# Mutating a nanobody against a Nocardioides DUF1949 protein

The target is a DUF1949 domain-containing protein from Nocardioides.

Target sequence: MRAALEAAGTRERRLLREVGLEVEHAEAGRVEGELRSRGVELLDVQWGASVHLVLGVAPSDDAATRALLAEVTAGAAEPVALGERWVDVGGVAGA

Starting nanobody: DVQLQASGGGSVQAGGSLRLSCVASQNISSFHYMGWYRQVPGSQRERVALIWFTITLYAGSVEGRFTISRDNAKNSIYLQMNNLKPEDSAVYYCRARGRGDYWGQGTQVTVSS

All structures and binding outcomes described here come from computation, not from measurement.

## Step 1: I55P

Proline replaces I55 in the binder's CDR2, which rests against the target's strand residues D44, Q46, H52 and V54. Predicted binding is far weaker, so the starting sequence remains the working design. No reliable binding arrangement emerges. Proline probably costs both the reach of isoleucine's side chain and some backbone freedom.

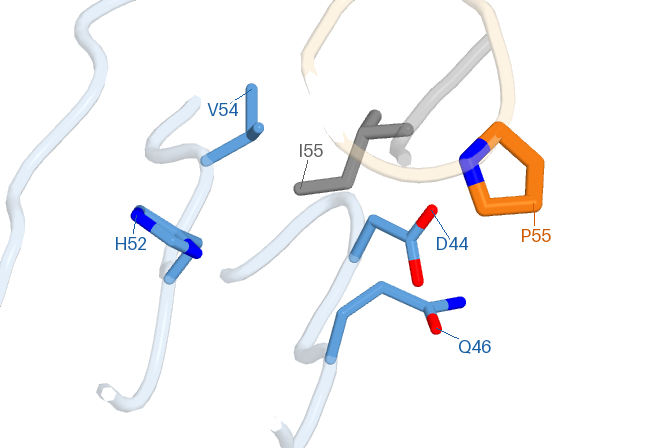
I55P overlaid on the earlier pose, with the old side chain gray, the new one orange and target residues D44, Q46, H52 and V54 blue. Throughout, dashed lines are the polar contacts of just the one model drawn; a bond that most other predictions lack is treated as absent in the text.

## Step 2: L57Q and Y58G

Both mutations fall in CDR2, where L57 grazes target E18, V54, L82 and R85, and Y58 has no lasting contact. The pair scores far below the working design and is dropped. Its placement on the target is uncertain. Glutamine may suit the site poorly, or glycine may loosen the backbone; this step cannot separate the two.

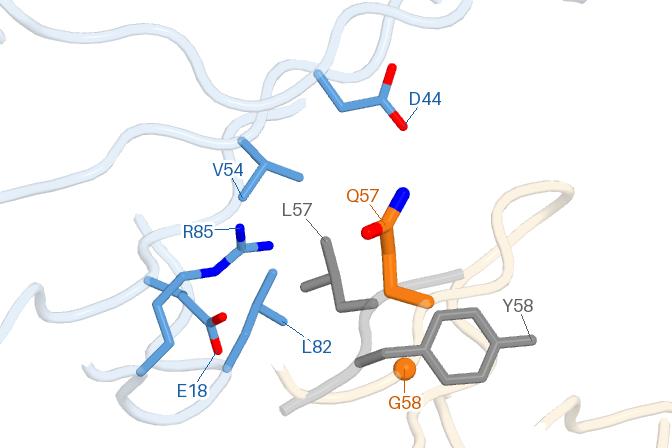
L57Q and Y58G overlaid on the earlier pose, near target E18, V54, L82 and R85.

## Step 3: R97A

In CDR3, alanine replaces R97, which hydrogen-bonds to the backbone of target A81. The variant is predicted to bind better and becomes the working design. A97 makes no consistent contact, and binder I55 loses touch with target D44. These losses do not explain the gain, but they suggest that a modelled hydrogen bond can be dispensable.

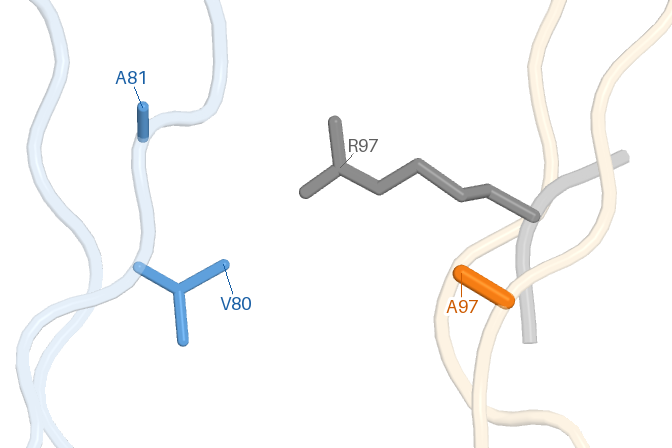
R97A beside target V80 and A81.

## Step 4: I55N

Binder I55, now lying against target Q46 and V54, becomes the similarly sized but polar asparagine. This underperforms by a wide margin in silico, and isoleucine stays.

N55 hydrogen-bonds to target D44 and Q46, but the nanobody shifts. Binder H32 meets target E22 and H52, and binder Y33 meets G20. Meanwhile, binder W52 leaves target G20 and L21, and framework R47 loses its hydrogen bond to the target's L82 backbone. The new polar bonds, which compete with water, apparently cannot repay the lost interactions.

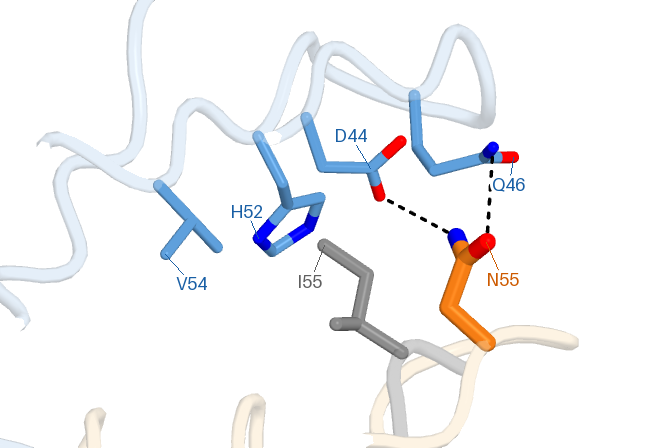
I55N with target D44, Q46, H52 and V54.

## Step 5: T54Q and A97K

This step lengthens CDR2's T54, which brushes target Q46, and CDR3's A97, which has no regular partner. Predicted binding is stronger, and both mutations are kept. Q54 lightly touches target Q46 and W47, K97 remains unengaged, and binder I55 regains target D44. CDR2 may be better seated, though neither mutation can take the credit alone.

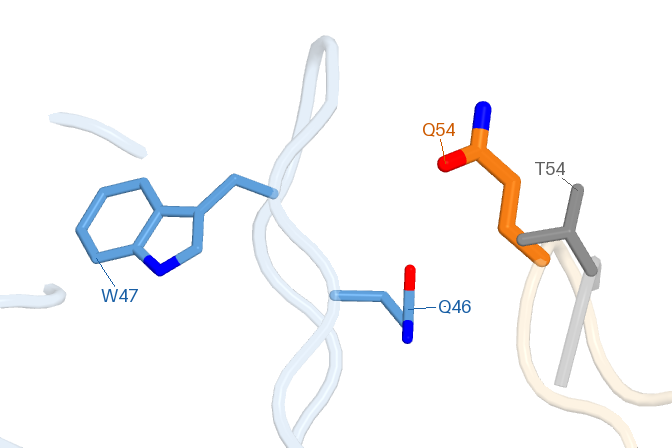
T54Q next to target Q46 and W47.

## Step 6: Y33L and W52M

Two aromatic residues change: CDR1's Y33, which covers target V80 and L82, and CDR2's W52, which spans target G20, L21, H52 and L82. The variant is predicted to bind much more weakly and is discarded. It finds no convincing pose. Both replacements are hydrophobic, so the broad, flat shape of one or both rings probably matters.

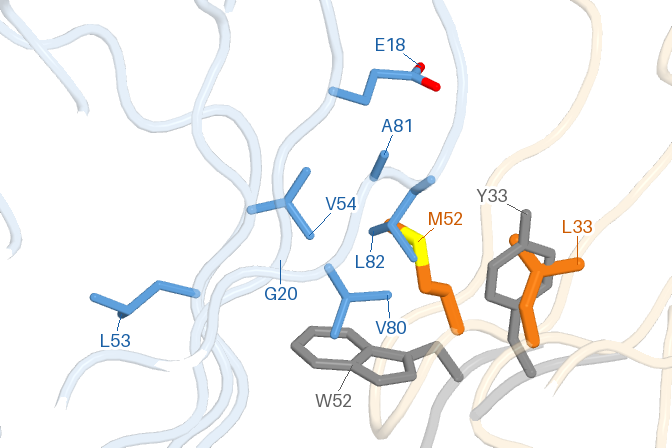
Y33L and W52M overlaid on the earlier pose, with target residues including G20, V80 and L82.

## Step 7: L50M and Q54R

In CDR2, L50 presses on target L82, while Q54 skims target Q46 and W47. With methionine and arginine in their places, the design scores far below the working one and is set aside.

M50 only grazes L82, and R54 only grazes Q46. Binder L57 trades target L82 for E18, and target V80 passes from binder Y33 to W52. Looser packing around L82 is a plausible cause, although the added charge could contribute.

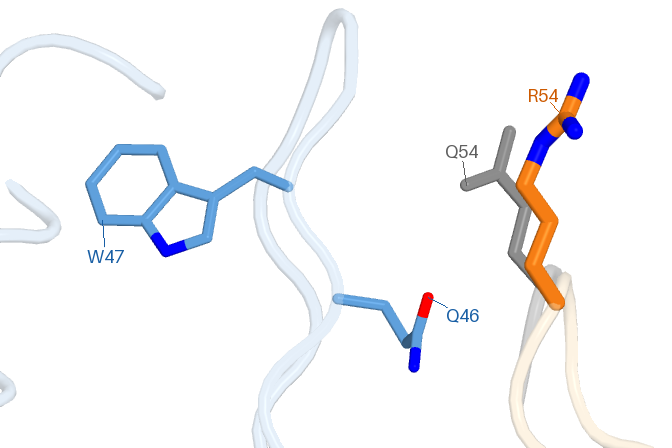
Q54R alongside target Q46 and W47.

## Step 8: F53T and L57Q

Polar side chains replace CDR2's F53, which lies on target H52, and L57, which in the working design leans on target L82. Predicted binding is far weaker, and neither mutation is retained. The complex is too uncertain to read contacts from, but losing nonpolar cover at either site could be responsible.

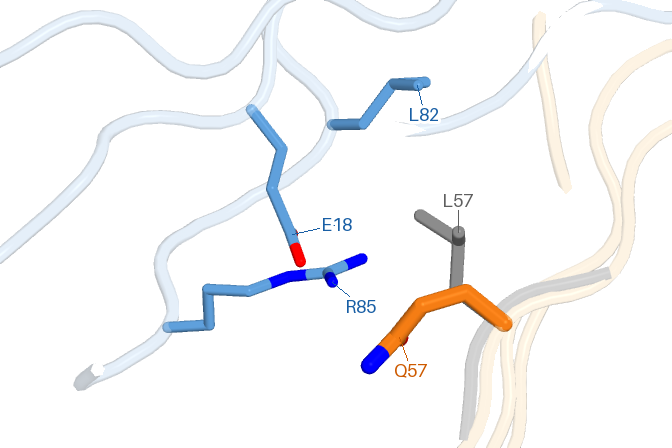
L57Q overlaid on the earlier pose, near target E18, L82 and R85.

## Step 9: L50D and I55L

Binder L50, a partner of target L82, becomes aspartate, while I55, touching target D44, Q46 and V54, becomes its isomer leucine. The pair is predicted to bind much worse and is rejected. No dependable pose results. Burying a charge against L82 seems the likelier problem, though altered branching at position 55 may also matter.

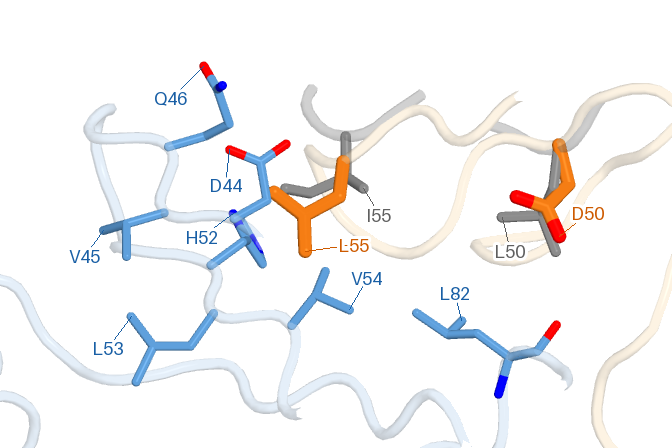
L50D and I55L overlaid on the earlier pose, with target residues including D44, Q46, V54 and L82.

## Step 10: L57E

Here binder L57 changes alone, putting glutamate where leucine meets target L82. The variant heavily underperforms in silico, so leucine remains. The nanobody cannot be placed with confidence. A carboxylate is presumably a poor partner for L82 and might also repel the target's nearby E18.

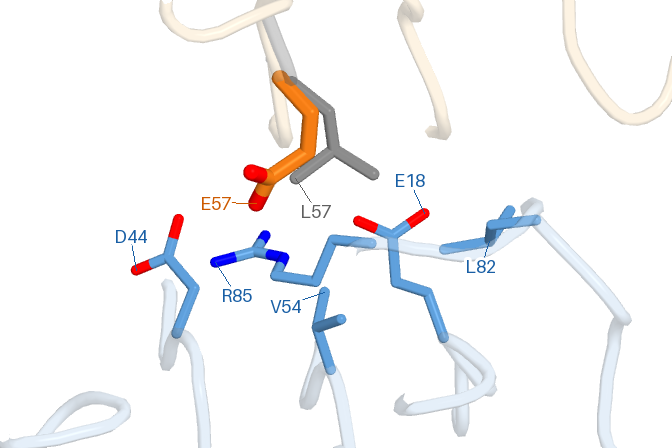
L57E overlaid on the earlier pose, among target E18, D44, V54, L82 and R85.

## Step 11: H32E and T56K

Glutamate replaces CDR1's H32, which just reaches target V80, and lysine replaces CDR2's T56, which has no persistent contact. The result is predicted to bind more tightly and becomes the working design.

E32 settles against V80, presumably through the nonpolar part of its side chain, while K56 finds no steady partner. The closer fit may help, but the mutations are not tested separately, and neither new charge forms a salt bridge with the target.

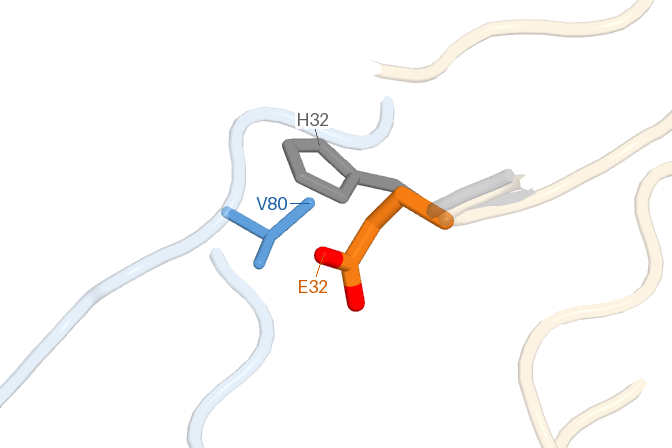
H32E beside target V80.

## Step 12: W52Y

Tyrosine offers a smaller ring system in place of binder W52, which covers target G20, L21, H52, V80 and L82. It scores below the working design, and tryptophan is kept.

Y52 holds on to G20, H52 and L82, adds target V54 and hydrogen-bonds to the L21 backbone, but loses V80. Glycine has no side chain, so G20 probably leaves a hollow that the larger indole fills better.

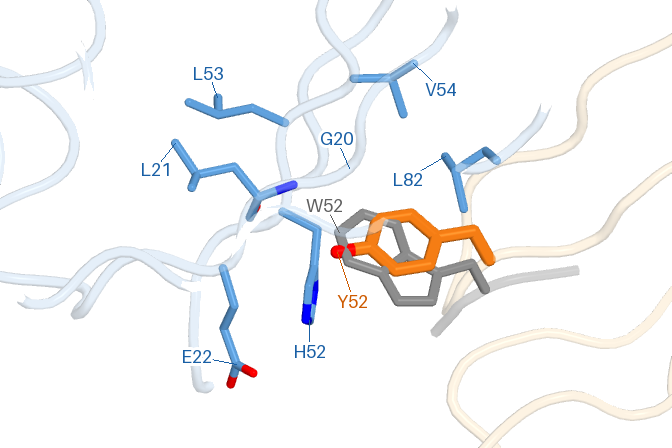
W52Y with target residues including G20, L21, H52, V54 and L82.

## Step 13: L50M and Q54V

Methionine again replaces binder L50 against target L82, this time with valine replacing Q54, which now rests on target Q46. Predicted binding is much weaker, and the pair is dropped.

Both positions keep their partners, yet binder E32 and Y33 lose target V80, I55 loses target D44, and L57 picks up target E18. Methionine may subtly unseat its neighbors. It is the shared suspect with step 7, although position 54 changes both times.

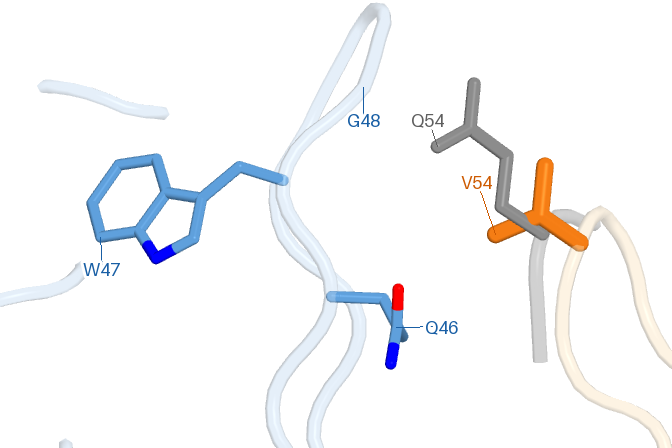
Q54V near target Q46, W47 and G48.

## Step 14: E32W and L50V

Binder E32, on target V80, grows to tryptophan, while L50, on target L82, shrinks to valine. This variant is predicted to bind worse and is not carried forward. W32 maintains the V80 contact, but V50 hardly reaches L82. Valine is probably too short, though a cost from the bulky tryptophan cannot be excluded.

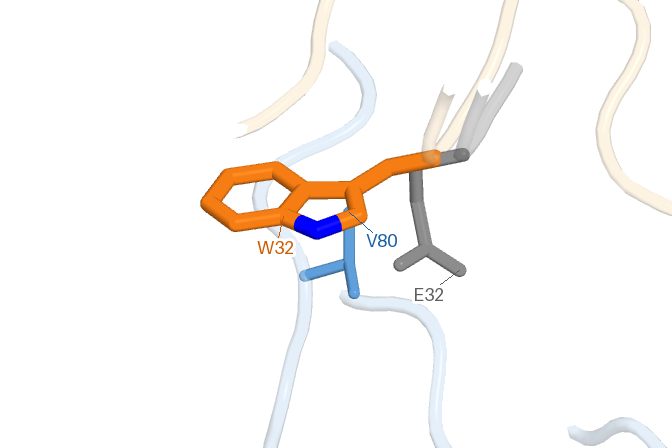
E32W next to target V80.

## Step 15: F53Q and L57T

Glutamine and threonine replace binder F53 and L57, the respective partners of target H52 and L82. The combination scores far below the working design, which stands. Q53 still lies on H52, but T57 merely brushes target E18. Binder Y33 also loses L82, and I55 loses target D44. Uncovering L82 likely accounts for part of the decline.

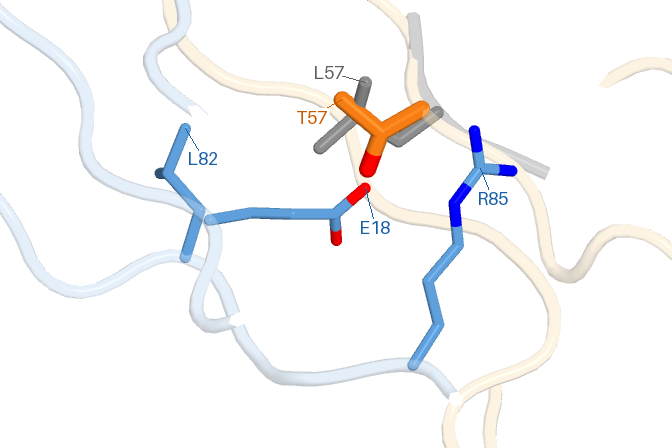
L57T with target E18, L82 and R85.

## Step 16: F53L and L57R

The same binder positions now receive leucine opposite target H52 and arginine in place of the leucine on L82. The design is predicted to bind far more weakly and is discarded.

L53 keeps H52. R57 forms a salt bridge with target E18 and touches V54, and binder E63 pairs with target R85. However, R57 gives up L82 and sits near the positive R85, while binder I55 loses target D44. Repulsion and lost packing may outweigh the salt bridges, and removing the ring at position 53 could add to the cost.

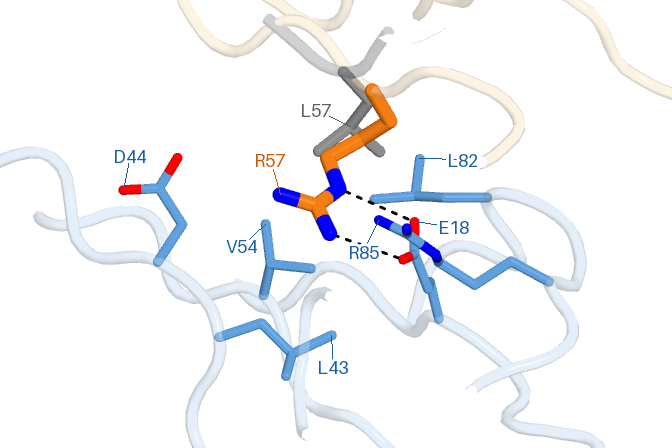
L57R among target residues including E18, V54, L82 and R85.

## Step 17: L50F

Phenylalanine replaces binder L50 against target L82, with no accompanying mutation. It underperforms greatly in silico, and leucine is retained. F50 still contacts L82, but binder L57 loses that residue and E32 loses target V80. The larger ring seems to preserve its own contact at its neighbors' expense.

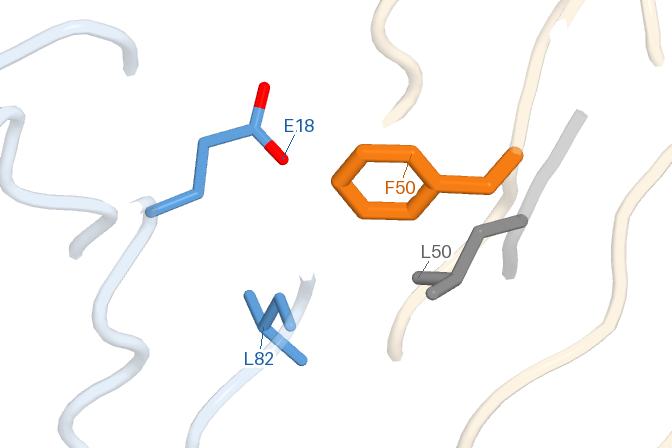
L50F beside target E18 and L82.

## The final design and what the target wants

The best design is the one from step 11, carrying H32E, T54Q, T56K and R97K (by way of alanine). It is predicted to bind far better than the start, with a confidently modelled interface.

Final sequence: DVQLQASGGGSVQAGGSLRLSCVASQNISSFEYMGWYRQVPGSQRERVALIWFQIKLYAGSVEGRFTISRDNAKNSIYLQMNNLKPEDSAVYYCRAKGRGDYWGQGTQVTVSS

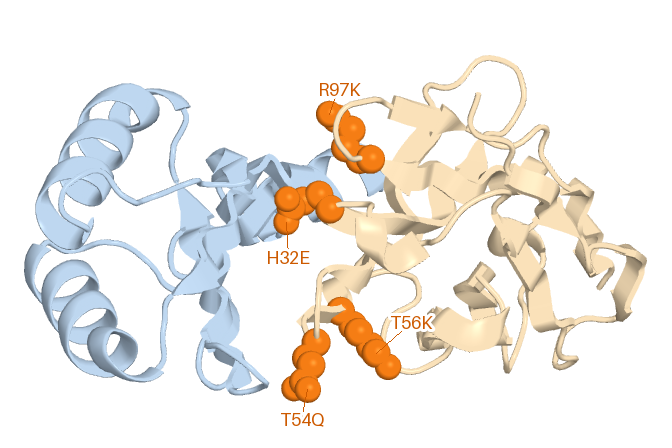
The whole final complex, with the target pale blue, the binder pale orange and side chains that differ from the start as orange spheres.

The predictions favor closely fitted nonpolar cover over the target's strands. Target L82 is central, surrounded by binder Y33, L50, W52 and L57, while framework R47 hydrogen-bonds to its backbone and forms a salt bridge with target E18. Leucine is preferred at binder positions 50 and 57, tryptophan at 52 over target G20, and isoleucine at 55 against target D44, Q46, H52 and V54. The rings of binder Y33 and F53 also look worth keeping, although they are only changed alongside other mutations.

The predicted gains come from around this core. Binder E32 on target V80 and Q54 on target Q46 add packing with polar side chains, though each arrives with a lysine that makes no steady contact, so individual credit is uncertain.

The predictions argue against proline or asparagine at binder position 55, polar or charged residues at 57, a smaller side chain at 52, and changes of size, shape or charge at 50. Above all, they favor keeping the hydrophobic fit over trading it for new hydrogen bonds or salt bridges.